# Fitting a minibinder to the strands and loops of SsgA

A tryptophan offers its broad aromatic ring from one strand of the target, an SsgA family sporulation and cell division regulator from Streptomyces. It shares the site with valines, prolines, a cysteine and charges of both signs.

Target sequence: MSSVIHDHARARLVTDARDLPVVPVELRFDSADSPAAVRIAYPGGTEWSVERELLERGLRYPVEQDGWRIWPCGRVQVVVERHDTAGVDVVQFDCAPLVRFLRRTHQEAPRHQEAPHREAPKTETARA

Starting minibinder, 69 residues: MDIEKVIREIRRLFRRASDSEEFREIGRRFREWLEEYRRNPPKTPKERTRMGLRLEYVYWALEEALARQ

The binder initially meets the target through its third helix. One end sits by the target loop around D16, the middle crosses the target's W71 and C73, and the other end reaches the target's R75.

Every structure and binding effect here is computed, not measured. Each round edits the incumbent, the best design so far, and edit positions always refer to the binder.

## The third helix across the strands

Round 1 changes R to E at position 50, E to D at 56 and Y to D at 57. R50 forms a salt bridge with target E81, E56 touches target C73, and Y57 rests on target P62 and P72. The variant is predicted to be a far weaker binder than the incumbent. It has no reliable placement, plausibly because an acid now faces E81 and the prolines lose their aromatic partner.

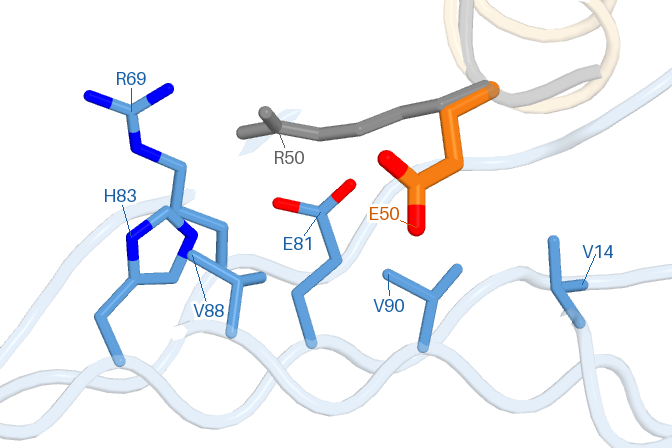
R to E at position 50, overlaid on the earlier pose, with the old side chain gray, the new one orange and target residues including R69 and E81 blue. The close-ups each come from a single predicted structure, whose polar contacts are dashed; the text goes by what most predictions agree on, which may be fewer bonds.

Round 2 tries R to W at position 50, L to I at 53 and E to Q at 56. The originals meet target E81, C73 with V79, and C73, respectively. The change is predicted to hurt binding. The complex is too uncertain to read, though tryptophan cannot keep the salt bridge and isoleucine's branching may fit poorly.

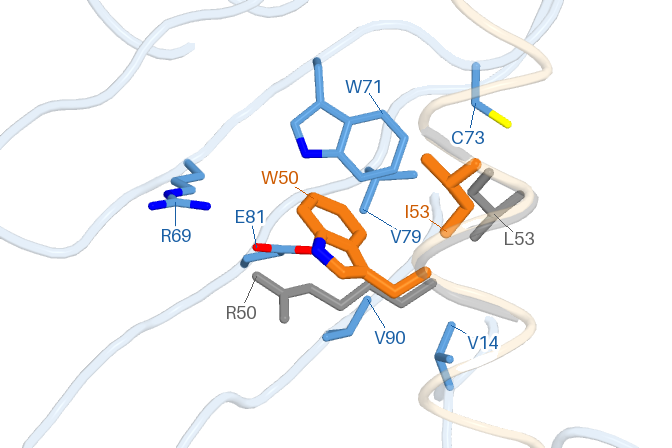
R to W at position 50 and L to I at 53, overlaid on the earlier pose near target C73, V79 and E81.

## From the D16 loop to R75

Round 3 makes P to K at position 45, K to L at 46 and W to L at 60. P45 touches target D16, K46 lies along target V14 to D16 and hydrogen bonds to D16 and V88, and W60 covers target P72, G74 and R75. Predicted affinity stands below the incumbent's.

K45 gains hydrogen bonds to the target backbone at A17 and R18, but L46 loses the V88 bond and L60 reaches only G74. Leucine has neither lysine's amine nor tryptophan's breadth, and those losses may outweigh the gain.

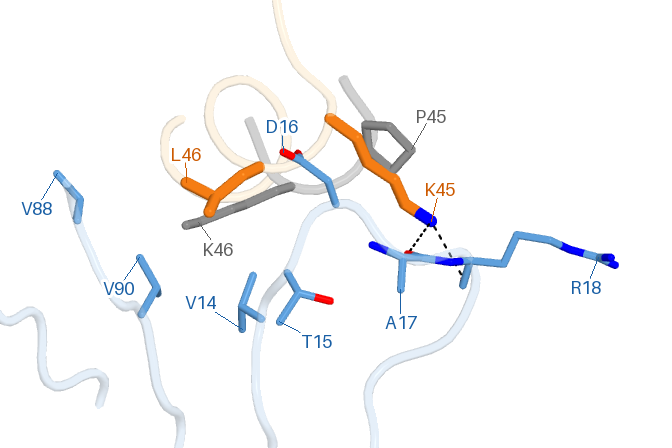
K to L at position 46 and P to K at 45, beside target V14 to R18 and V88.

Round 4 combines K to L at position 46, E to V at 56 and Y to F at 57, where the binder touches the target's D16 loop, C73 and prolines. The result is modelled as a much weaker binder. No dependable pose emerges, so the cost of removing the lysine's amine, the acid or the tyrosine's hydroxyl cannot be separated.

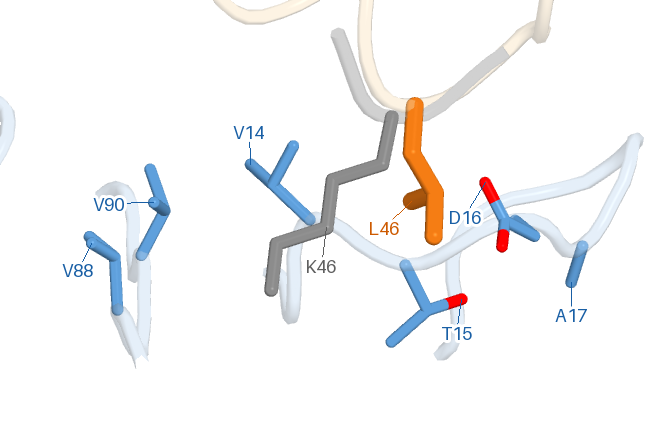
K to L at position 46, overlaid on the earlier pose near target D16 and V88.

Round 5 brings K to H at position 46, R to V at 50 and E to I at 56, replacing partners of target V88, E81 and C73. The change is expected to hurt binding badly. Placement is uncertain, but histidine may fall short of the V88 backbone, and valine cannot form a salt bridge.

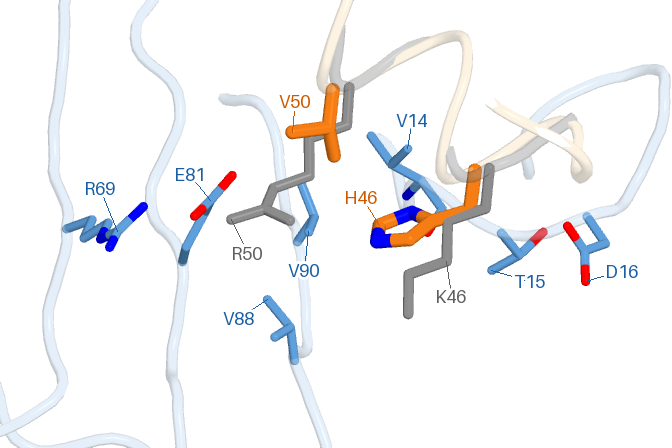
K to H at position 46 and R to V at 50, overlaid on the earlier pose near target D16, E81 and V88.

Round 6 changes E to G at position 56, Y to F at 57 and E to I at 64. The first two touch the target's C73 and prolines, while binder E64 pairs with target R75. Computed affinity falls far below the incumbent's. With no trustworthy complex, the suspects include a lost charge pair and a helix loosened by glycine.

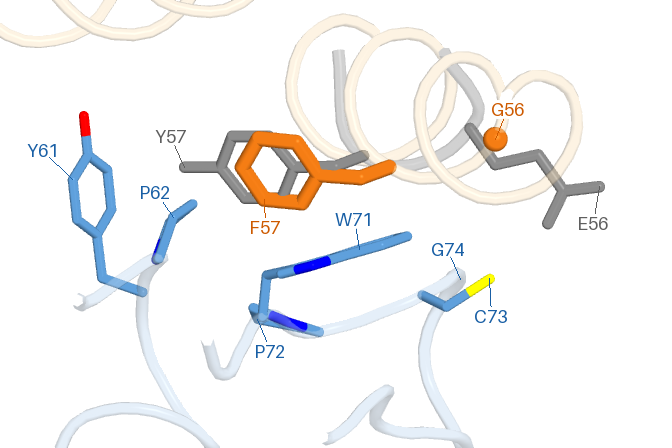
Y to F at position 57 and E to G at 56, with target P62, P72 and C73.

Round 7 tries P to N at position 45, L to F at 53 and Y to M at 57, which sit against target D16, C73 with V79, and P62 with P72. This is predicted to be a far weaker binder. Its position is unresolved. Positions 53 and 57 remain hydrophobic, which suggests that shape may matter too.

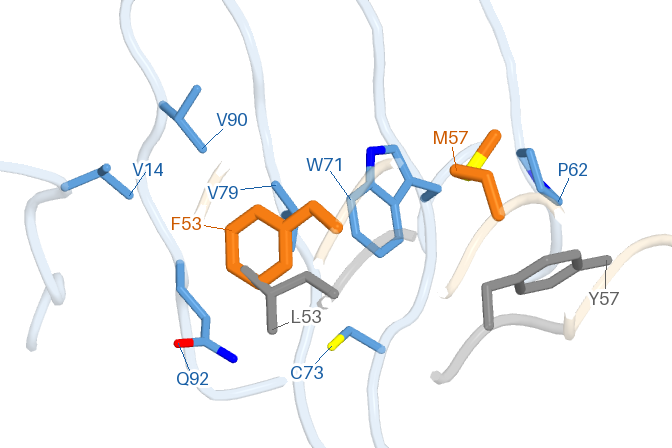
L to F at position 53 and Y to M at 57, with target P62, C73 and V79.

## The second helix and its neighbours

Round 8 makes E to K at position 32, N to A at 40 and P to K at 45. Only P45 has a steady partner, target D16. The change is predicted to help binding, and all three edits enter the new incumbent.

K32 forms a salt bridge with target E64, despite lying near target R69. K45 extends along target D16, A17 and R18, with a backbone hydrogen bond to D16, while A40 stays clear. Binder W33 and Y57 now touch target W71, although K46 stops packing against D16. The charge pair and broader loop coverage probably contribute, but neither is tested alone.

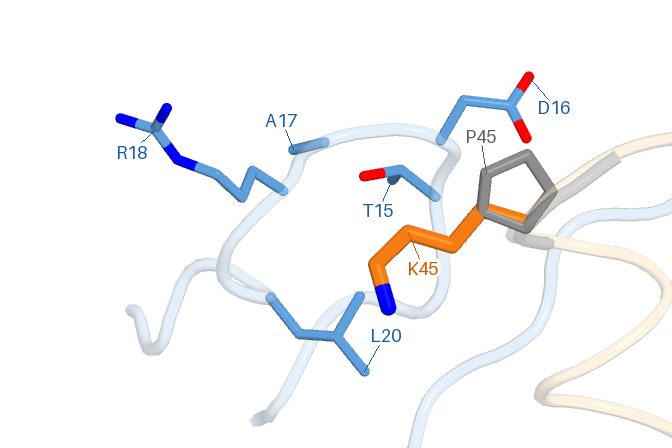
P to K at position 45, beside target D16, A17 and R18.

Round 9 changes R to K at position 29, L to D at 53 and E to D at 56. R29 touches target P62, L53 sits on target C73 and V79, and E56 only grazes target C73 and G74. Predicted affinity stands far below the incumbent's. No clear pose results; burying an acid against a nonpolar patch is a likely penalty.

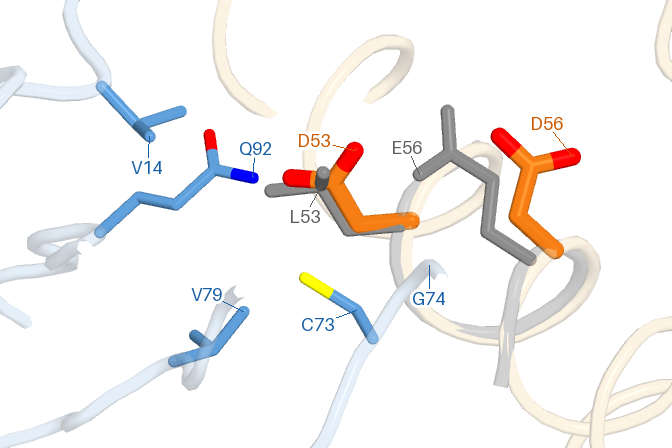
L to D at position 53 and E to D at 56, overlaid on the earlier pose near target C73 and V79.

Round 10 tries S to N at position 18, F to Y at 30 and L to V at 62, none in lasting contact with the target. The variant is predicted to be about as effective a binder as the incumbent, which stays. The replacements also remain off the interface, probably explaining the indifference.

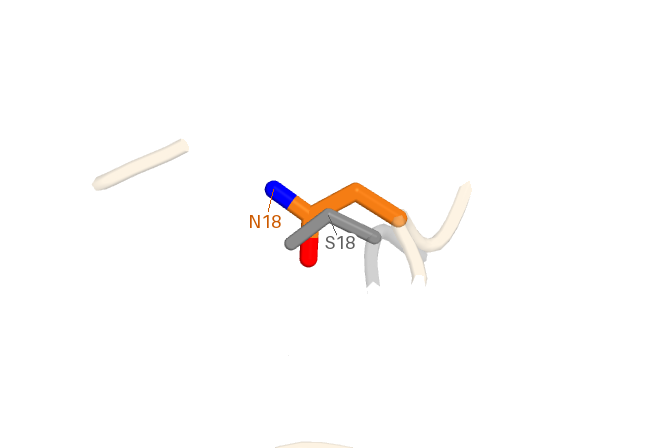
S to N at position 18, with no target residue close enough to draw.

## Around W71 and R69

Round 11 combines W to F at position 33, K to P at 45 and Y to R at 57. W33 and Y57 both touch target W71, Y57 also covers the prolines, and K45 follows the D16 loop. The change is predicted to hurt binding severely. The binder cannot be placed reliably, perhaps because aromatic packing and loop coverage shrink together.

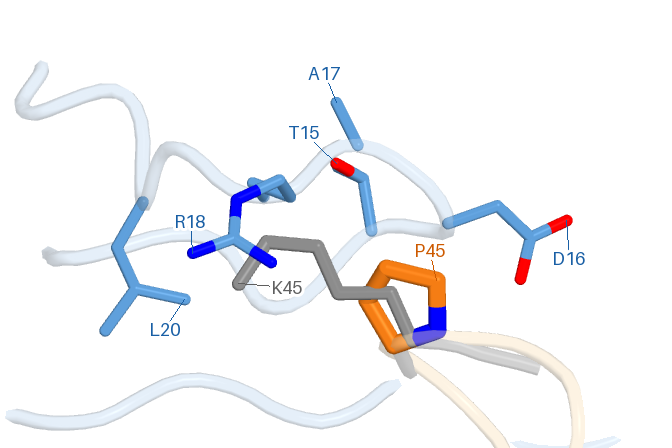
K to P at position 45, beside target D16, A17 and R18.

Round 12 makes R to E at position 12, R to E at 29 and R to G at 54. R12 has no steady partner, R29 touches target P62, and R54 leans on target W71, near the similarly charged target R69. Computed affinity stands far above the incumbent's, and this variant takes over.

E12 remains off the interface, E29 keeps P62, and G54 just brushes W71. Binder L53 gains a backbone hydrogen bond with W71 and contact with target Q92, and W33 reaches R69, while Y57 leaves W71. Removing the long arginine at 54 may relieve repulsion and let the helix settle closer. The binder's reduced positive charge could also contribute, so the credit stays with the set.

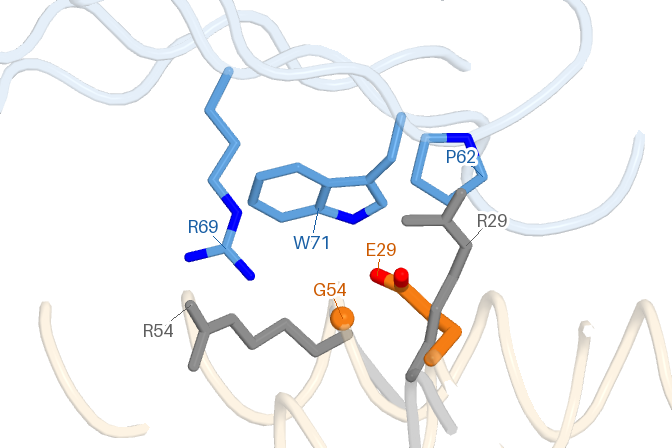
R to E at position 29 and R to G at 54, with target P62, R69 and W71.

## C73 and the proline pair

Round 13 changes R to Q at position 16, G to R at 27 and E to G at 56. Only E56 steadily touches the target, at C73. The variant is modelled as a far weaker binder. Its pose is doubtful: glycine may cost packing and helix stability, or the new arginine may crowd the binder's own fold.

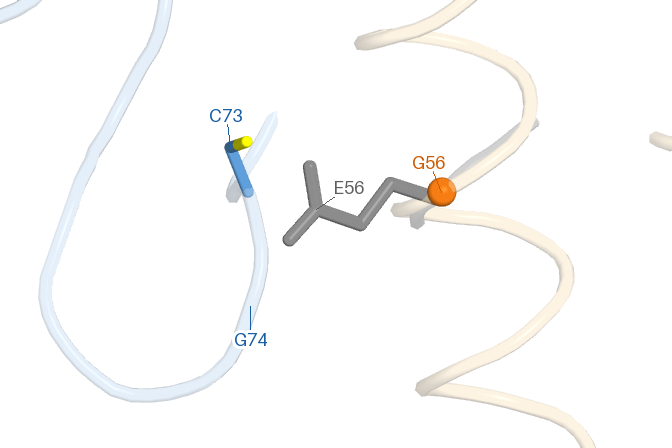
E to G at position 56, overlaid on the earlier pose near target C73 and G74.

Round 14 tries K to M at position 45, K to R at 46 and Y to K at 57. The lysines hold the target's D16 loop, and Y57 covers target P62 and P72. The change is expected to hurt binding greatly.

The binder adopts a different pose, with M45 against target Y42, T46, W48 and D89, R46 touching only target T15, and K57 unpartnered. The original arrangement seems to depend on the loop contacts, the aromatic ring, or both.

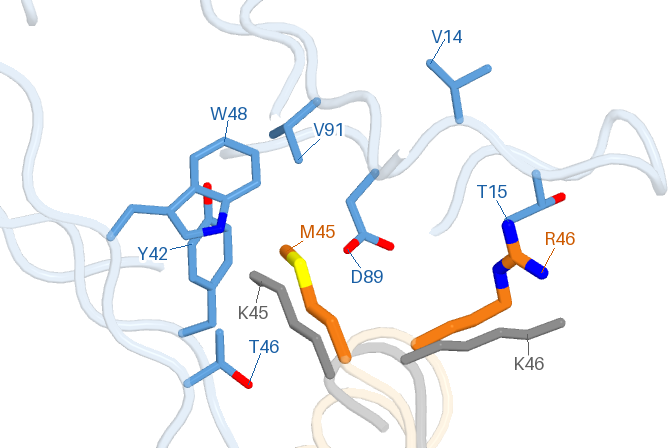
K to M at position 45 and K to R at 46, with the old binder overlaid on the new pose near target T15, Y42, W48 and D89.

Round 15 brings E to V at position 29, L to M at 53 and Y to L at 57. E29 touches target P62, L53 nestles among target W71, C73, V79 and Q92, and Y57 meets the prolines. Predicted affinity lies far below the incumbent's. No convincing complex forms, again hinting that hydrophobicity alone is insufficient.

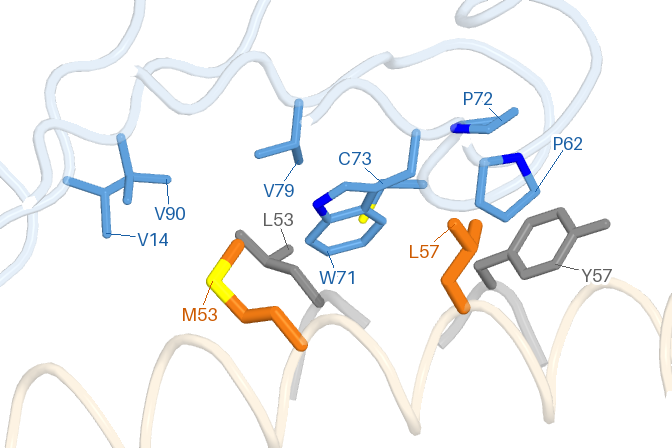
Y to L at position 57 and L to M at 53, with target P62, P72, C73 and V79.

Round 16 changes K to V at position 46, E to W at 56 and Y to E at 57, partners of the target's D16 loop, C73 and prolines. This is predicted to be a much weaker binder, so the incumbent stays. The new contacts are uncertain, but valine lacks a side-chain hydrogen bond donor, and glutamate probably suits proline rings poorly.

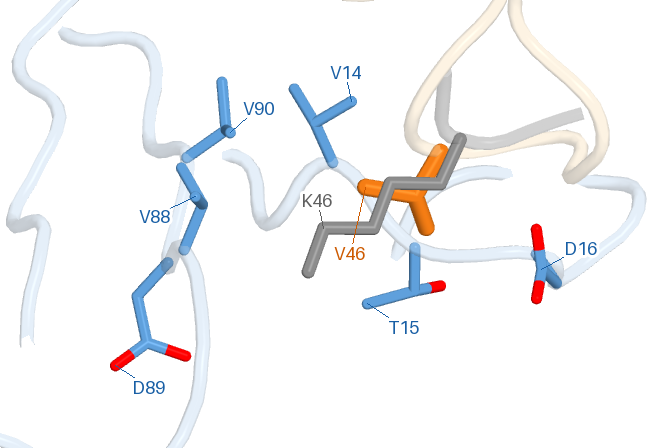
K to V at position 46, overlaid on the earlier pose near target D16 and V88.

## What this target wants

The best design is the round 12 variant, predicted to bind far better than the start. It carries E to K at position 32, N to A at 40 and P to K at 45, plus R to E at 12 and 29 and R to G at 54.

Final sequence: MDIEKVIREIRELFRRASDSEEFREIGREFRKWLEEYRRAPPKTKKERTRMGLGLEYVYWALEEALARQ

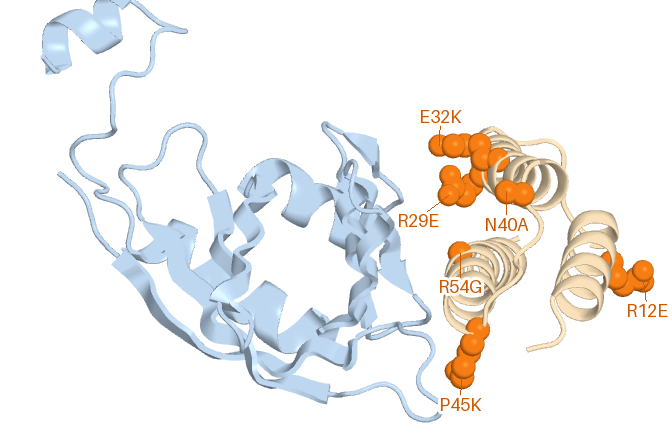
The whole final complex, with the target pale blue, the binder pale orange and side chains that differ from the start as orange spheres.

The predictions favor a helix with closely fitted nonpolar contacts: leucine at 53 against target C73 and V79, tyrosine at 57 on target P62 and P72, and tryptophan at 60 over target G74 and R75. Beside target W71, the favored design has glycine at 54 and tryptophan at 33.

Around that centre, they favor complementary charges. Binder K32, E36, R50 and E64 pair with target E64, R69, E81 and R75, respectively. Lysines at 45 and 46 follow the target's D16 loop, with K46 also reaching the backbone of target V88, while binder T49 and E56 rest on target V14 and C73.

The predictions discourage acids at 50, 53 or 57, and possibly a bulky positive residue at 54. Every variant that replaces K46, R50, L53, E56 or Y57 fares worse, even when the swap is conservative. Those edits always come in groups, so the safest reading is to preserve these residues together, without assuming that each is indispensable.